Mutating a minibinder against dodecin

The target is dodecin, with this sequence: MGTIKVIEVMSESTESWEDAAQNGVSDVCKSVNGVNSVWVKDQSAVVENGKITKYRVKLKISFAVER

The starting design is an 85-residue minibinder: SARIKVAVRRDEKGNTYIFIFLHKGGRMDLPFIQLPAGASRRRAMRRARRAFRRIIRGAESPEERAALRRLVAEAERELERLLAA

Backbone model:
């Protein structure tokens, strides 16, 4: 296996950036086998009425392509 | 300064997902471990310890290395608790 596919996803959580990352990885793992690397590229937040209401992460996720 | 957090999720098929969050230098790194259903706690901890050793090796000073060793020790204990649940 010499080919790696990389996808970029944005995921969210009402609780934390850690939880947002877990959501994104878990969701991808439901659809894709062979996930082997995850990088957190960006962290951001949605603010409403002076409070963070959503924590967002942009992830790059790699997985092996079957031949 | 640096912080380490751990989390464990399991899916309905019994797969185990171990998340190790390293917060350092304004970034969050995420070593990730996926284990199939039936994988032992010993196998899970072996995989996690490999990742923790890599984190410690990435220290940029003796002071940071000592701090990371303490954080890793705490994270290992927490991970053992999470895996036993």

Every structure and binding effect described here is computed rather than measured.

The first mutant is Y17H. The binder's Y17, on its second strand, rests against the target's C29. My guess, from the prediction, is that Y17H strengthens binding. The histidine keeps the C29 contact, and the binder's H23 now also packs against target E18. A smaller, more polar ring may let the strand settle more comfortably. This mutant becomes the working design.

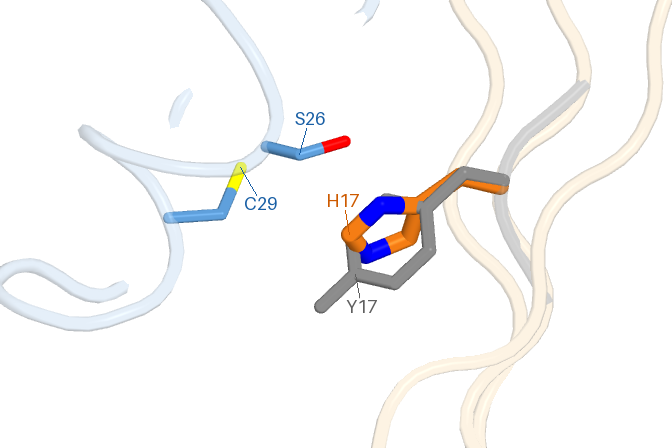
Y17H near target S26 and C29, with the old side chain in gray, the new one in orange and target residues in blue. Each close-up shows one of several predicted models, with close polar atoms joined by dashes; some don't hold up in repeat predictions, and the text doesn't count them.

Next comes R9H/F21I. On the binder's first strand, R9 forms a salt bridge with target D19 and hydrogen bonds to Q22, N23 and S26, while F21, on the second, lies against target E18 and Q22. Predicted affinity after R9H/F21I is greatly reduced. No reliable bound arrangement emerges. Histidine lacks arginine's reach and isoleucine lacks phenylalanine's flat face, so either could be responsible.

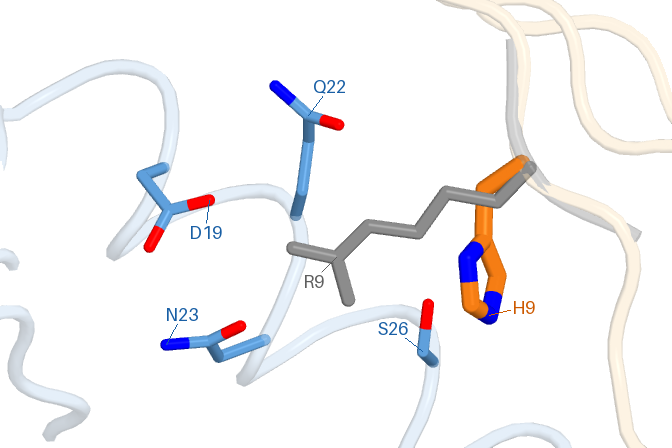
R9H laid onto the working design's pose, beside target D19, Q22, N23 and S26.

F21L changes only the binder's ring that covers E18 and Q22 on the target helix. In this binder, F21L sharply reduces modelled binding. The mutant cannot be placed on the target with confidence. Since leucine is also hydrophobic, the ring's size and shape probably matter.

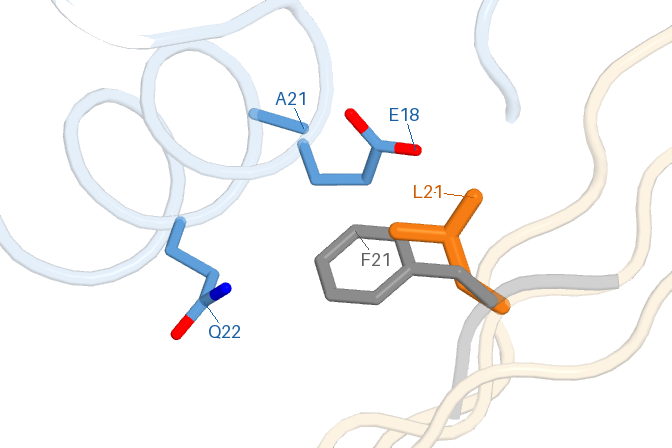
F21L beside target E18, A21 and Q22.

A2L/K5S alters the binder's first strand, where A2 has no lasting contact with the target and K5 lies against target E18, forming a salt bridge. With A2L/K5S, the binder is predicted to hold the target more firmly. L2 also stays out of steady contact, and S5 hydrogen bonds to E18. A short serine may be less costly to fix in place than a flexible lysine, or leucine may suit the strand better than alanine. Their effects cannot be separated, and both join the working design.

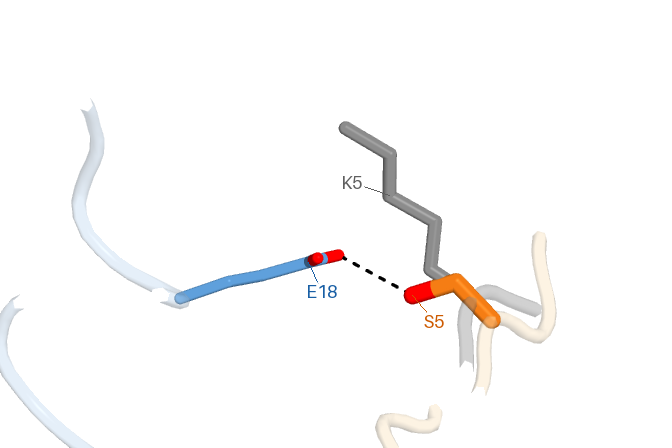
K5S beside target E18.

P31A replaces a proline on the binder's third strand that makes no steady contact with dodecin. P31A is predicted to strengthen binding to the target. The alanine makes no such contact either, but the binder's F21 now reaches target A21. Proline restricts the backbone and lacks the amide hydrogen used in strand pairing, so removing it may let the sheet fit better. P31A is carried forward.

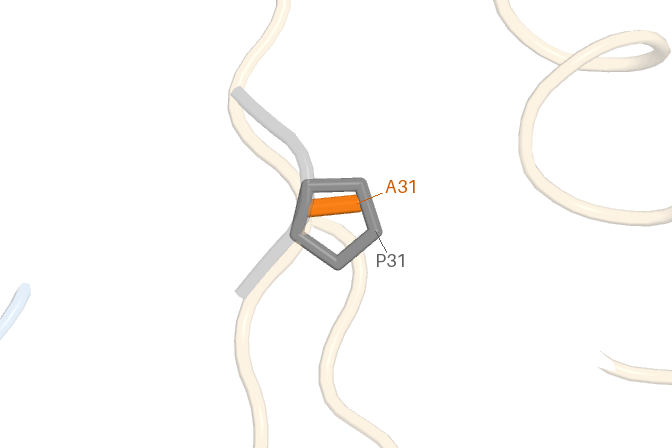
P31A, with no target residue close enough to draw.

R9E reverses the charge of the binder's arginine that pairs with target D19 and bonds to Q22, N23 and S26. Going by the computation, I expect R9E to weaken binding severely. Glutamate keeps the hydrogen bonds to Q22 and S26 but loses the salt bridge, the N23 bond and the packing on Q22. Its negative charge is probably unwelcome near D19.

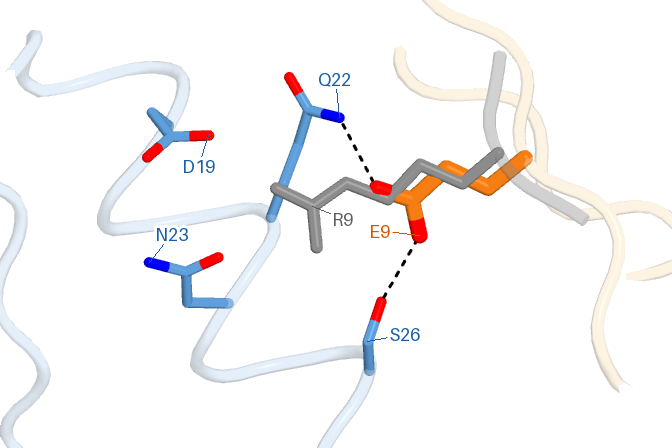
R9E among target D19, Q22, N23 and S26.

R9T/F21K replaces the same arginine along with the binder's ring over target E18, A21 and Q22. Computed affinity after R9T/F21K is far lower. There is no dependable pose to read contacts from. Threonine is probably too short to span the arginine's partners and lysine a poor substitute for a ring, though their shares of the loss are unknown.

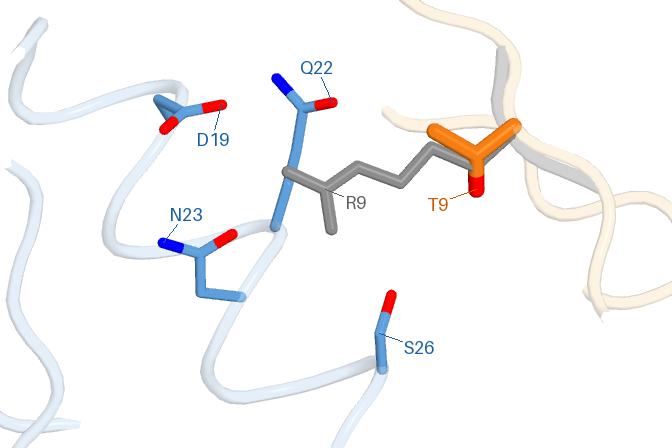
R9T laid onto the working design's pose, beside target D19, Q22, N23 and S26.

A39G/V72I changes a binder loop and the binder's second helix, at positions with no regular target contact. In this binder, the pair does not appreciably alter predicted binding. Neither new residue engages dodecin, which probably explains the result. The working design stays as it is.

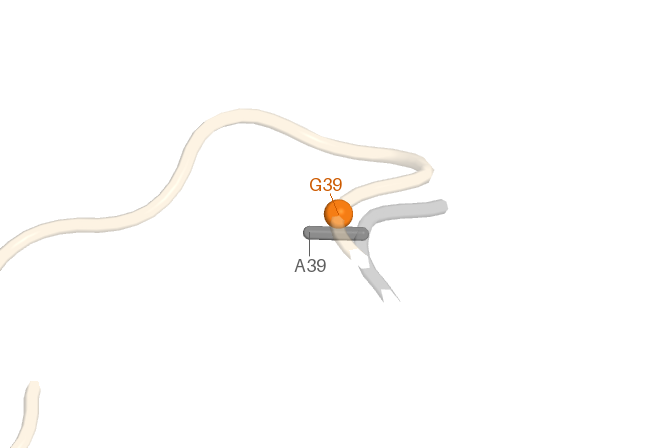
A39G, with no target residue near enough to show.

F21Y adds a hydroxyl to the binder's ring that sits on target E18, A21 and Q22. With F21Y, the modelled binder holds the target less firmly. Tyrosine still leans on E18 and hydrogen bonds to its backbone and to Q22, but no longer packs against A21 or Q22. The binder's R9 also loses target N23, and its M28 loses target V40. Making room for the hydroxyl seems to cost more than the new bonds repay.

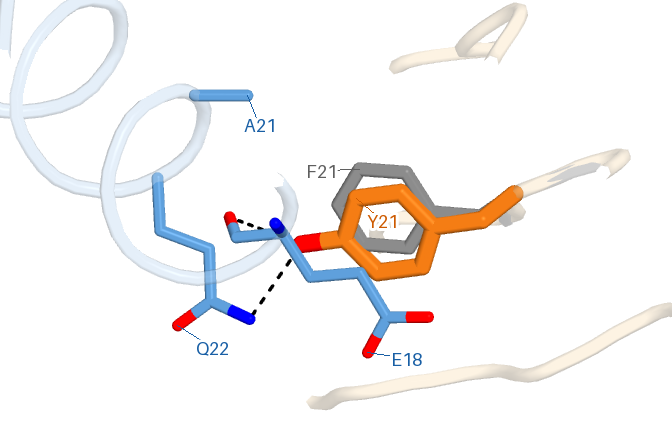
F21Y beside target E18, A21 and Q22.

R27K swaps one positive residue for another on the binder's third strand, where R27 only grazes target Q43. R27K leaves predicted binding about unchanged. Lysine brushes Q43 just as lightly, suggesting that little depends on this contact. The mutation is not kept.

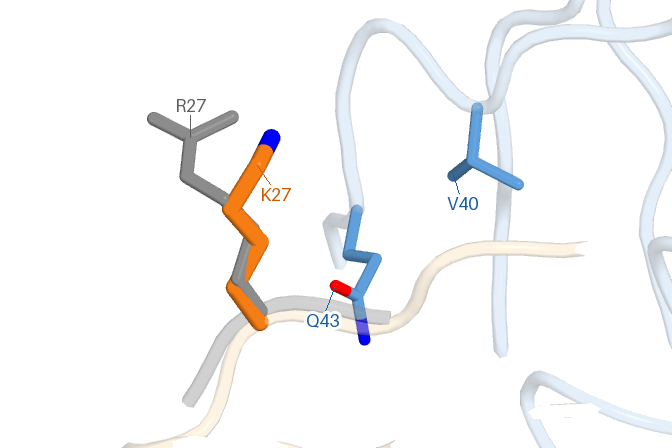
R27K near target V40 and Q43.

S5N/F21N puts asparagine in place of the binder's S5, which bonds to target E18, and F21, which covers target E18, A21 and Q22. My reading of the prediction is that S5N/F21N weakens binding greatly. No convincing complex forms. Losing the ring would fit the F21L result, but S5N may contribute too.

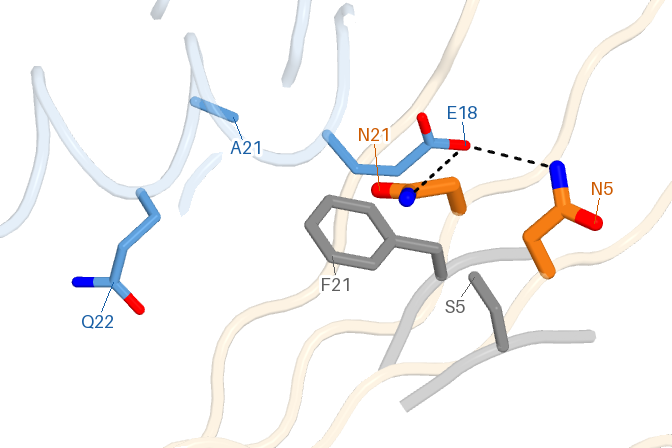
F21N and S5N beside target E18, A21 and Q22.

R27K/A73E combines the lysine swap near target Q43 with a change at the binder's A73, a second-helix residue with no stable target contact. Expected affinity after R27K/A73E is about the same. K27 only skims Q43 and E73 finds no steady partner on dodecin, so the added charge probably lies outside the interface. Neither mutation is adopted.

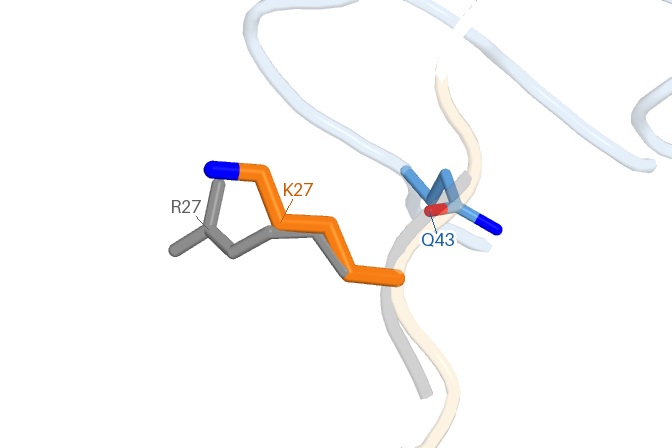
R27K beside target Q43.

F32I changes a ring on the binder's third strand that spans target V25, C29, V35 and V38. In this binder, F32I cuts predicted binding steeply. Isoleucine reaches only V25. The smaller, branched side chain apparently leaves most of this hydrophobic patch uncovered.

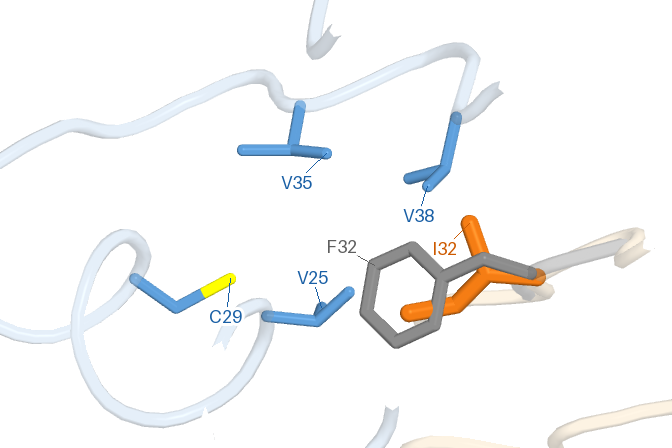
F32I beside target V25, C29, V35 and V38.

R27H/L30F alters the same binder strand, where R27 lightly touches target Q43 and L30 rests on target V38. With R27H/L30F, the binder is expected to hold the target less firmly. H27 remains marginal, while F30 contacts target A21, V25, V38, V40 and L59. Meanwhile, the binder's F21 loses A21 and its M28 loses V40. The larger ring may win its contacts by crowding its neighbors, although R27H cannot be ruled out as a cause.

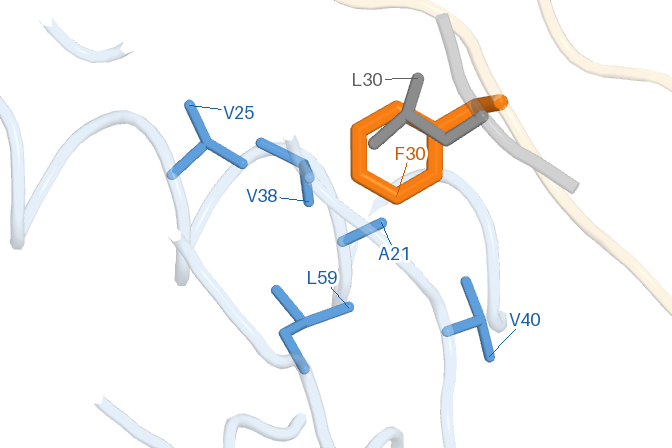
L30F among target A21, V25, V38, V40 and L59.

S5Y/L30Y places tyrosines at the binder's S5, a hydrogen-bond partner of target E18, and L30, which sits against target V38. S5Y/L30Y is predicted to weaken binding to the target drastically. The bound pose is too uncertain to describe. Extra bulk at either site, or a hydroxyl among the target's valines, could be to blame.

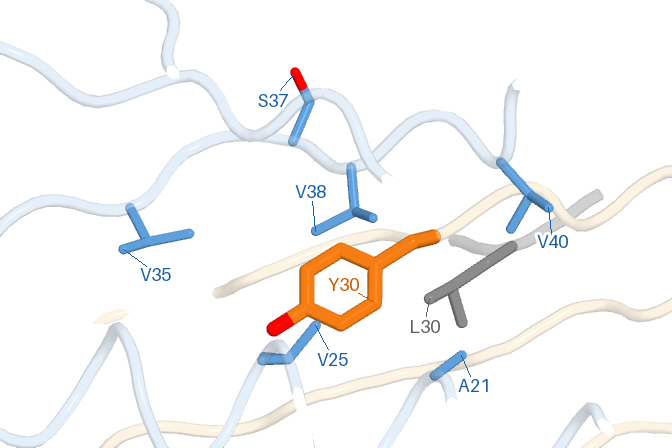
L30Y near target A21, V25, V35, S37, V38 and V40.

R3Q/H23Y changes binder residues that both engage target E18, R3 through a salt bridge and H23 through a hydrogen bond and packing. My guess from the modelling is that R3Q/H23Y weakens binding a great deal. Y23 keeps both kinds of contact, whereas Q3 has no lasting hold on the target. The lost salt bridge is a plausible cause, but the larger ring may also matter.

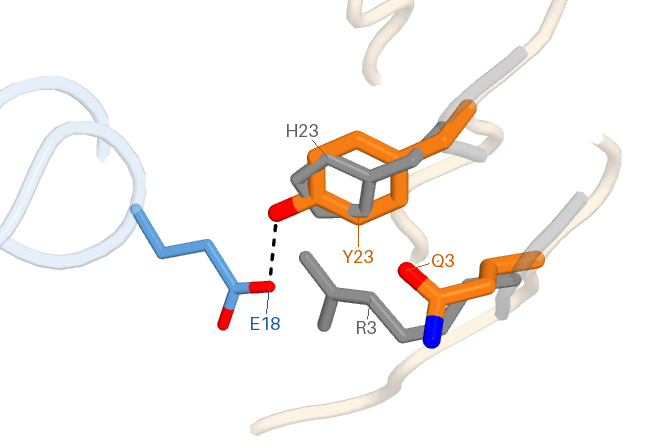
H23Y and R3Q beside target E18.

R27Q removes the charge from the binder's R27, which only just reaches target Q43. Predicted affinity after R27Q is essentially unchanged. Glutamine makes the same glancing contact, so a positive charge seems unnecessary here. The working design keeps its arginine.

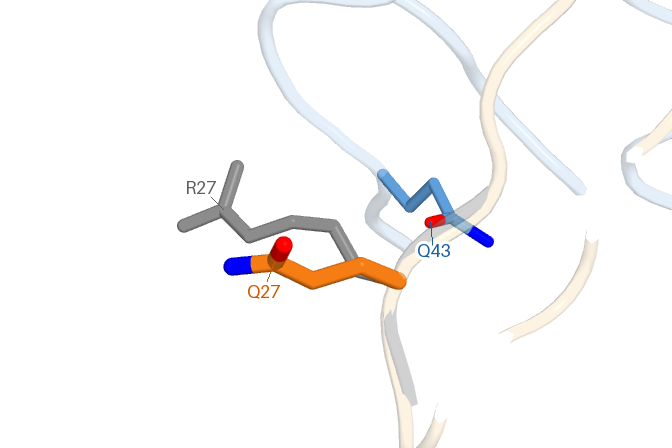
R27Q beside target Q43.

The best design overall carries A2L/K5S/Y17H/P31A. It is predicted to bind far better than the starting design, and its interface is modelled with confidence.

Its sequence is: SLRISVAVRRDEKGNTHIFIFLHKGGRMDLAFIQLPAGASRRRAMRRARRAFRRIIRGAESPEERAALRRLVAEAERELERLLAA

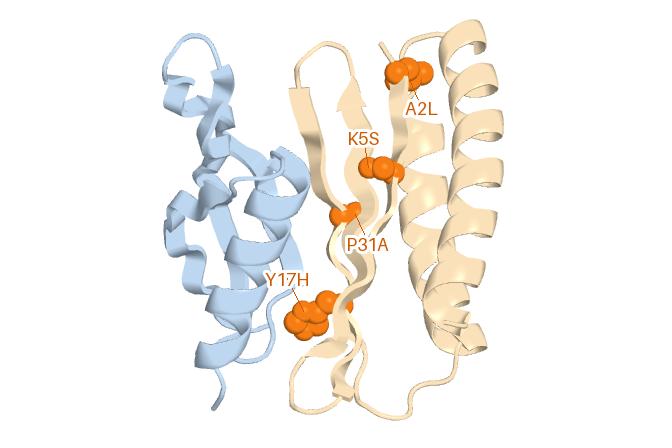
The whole final complex, with dodecin in pale blue, the binder in pale orange and the side chains of A2L/K5S/Y17H/P31A as orange spheres.

The predictions favor a binder that lays its strands across dodecin's helix and the hydrophobic patch beside it. On the polar side, they favor a long, positive arginine at binder position 9, reaching target D19, Q22, N23 and S26. Target E18 is met by the binder's positive R3, small polar S5 and hydrogen-bonding H23, though these positions were only changed in paired mutants.

For packing, the predictions favor phenylalanine at binder position 21, over target E18, A21 and Q22, and at position 32, over target V25, C29, V35 and V38. The binder's F19 and M28, never varied, add to this surface, and a moderately sized L30 appears to suit target V38. Histidine is preferred to tyrosine at binder position 17, and alanine to proline at 31, while position 27 tolerates lysine or glutamine.

The changes to avoid in the binder are a negative charge at 9, an aliphatic replacement for the ring at 21 or 32, a hydroxyl on the ring at 21, and probably an aromatic residue at 30 or loss of the charge at 3. In these models, extra contacts at one position do not pay off when its neighbors lose theirs.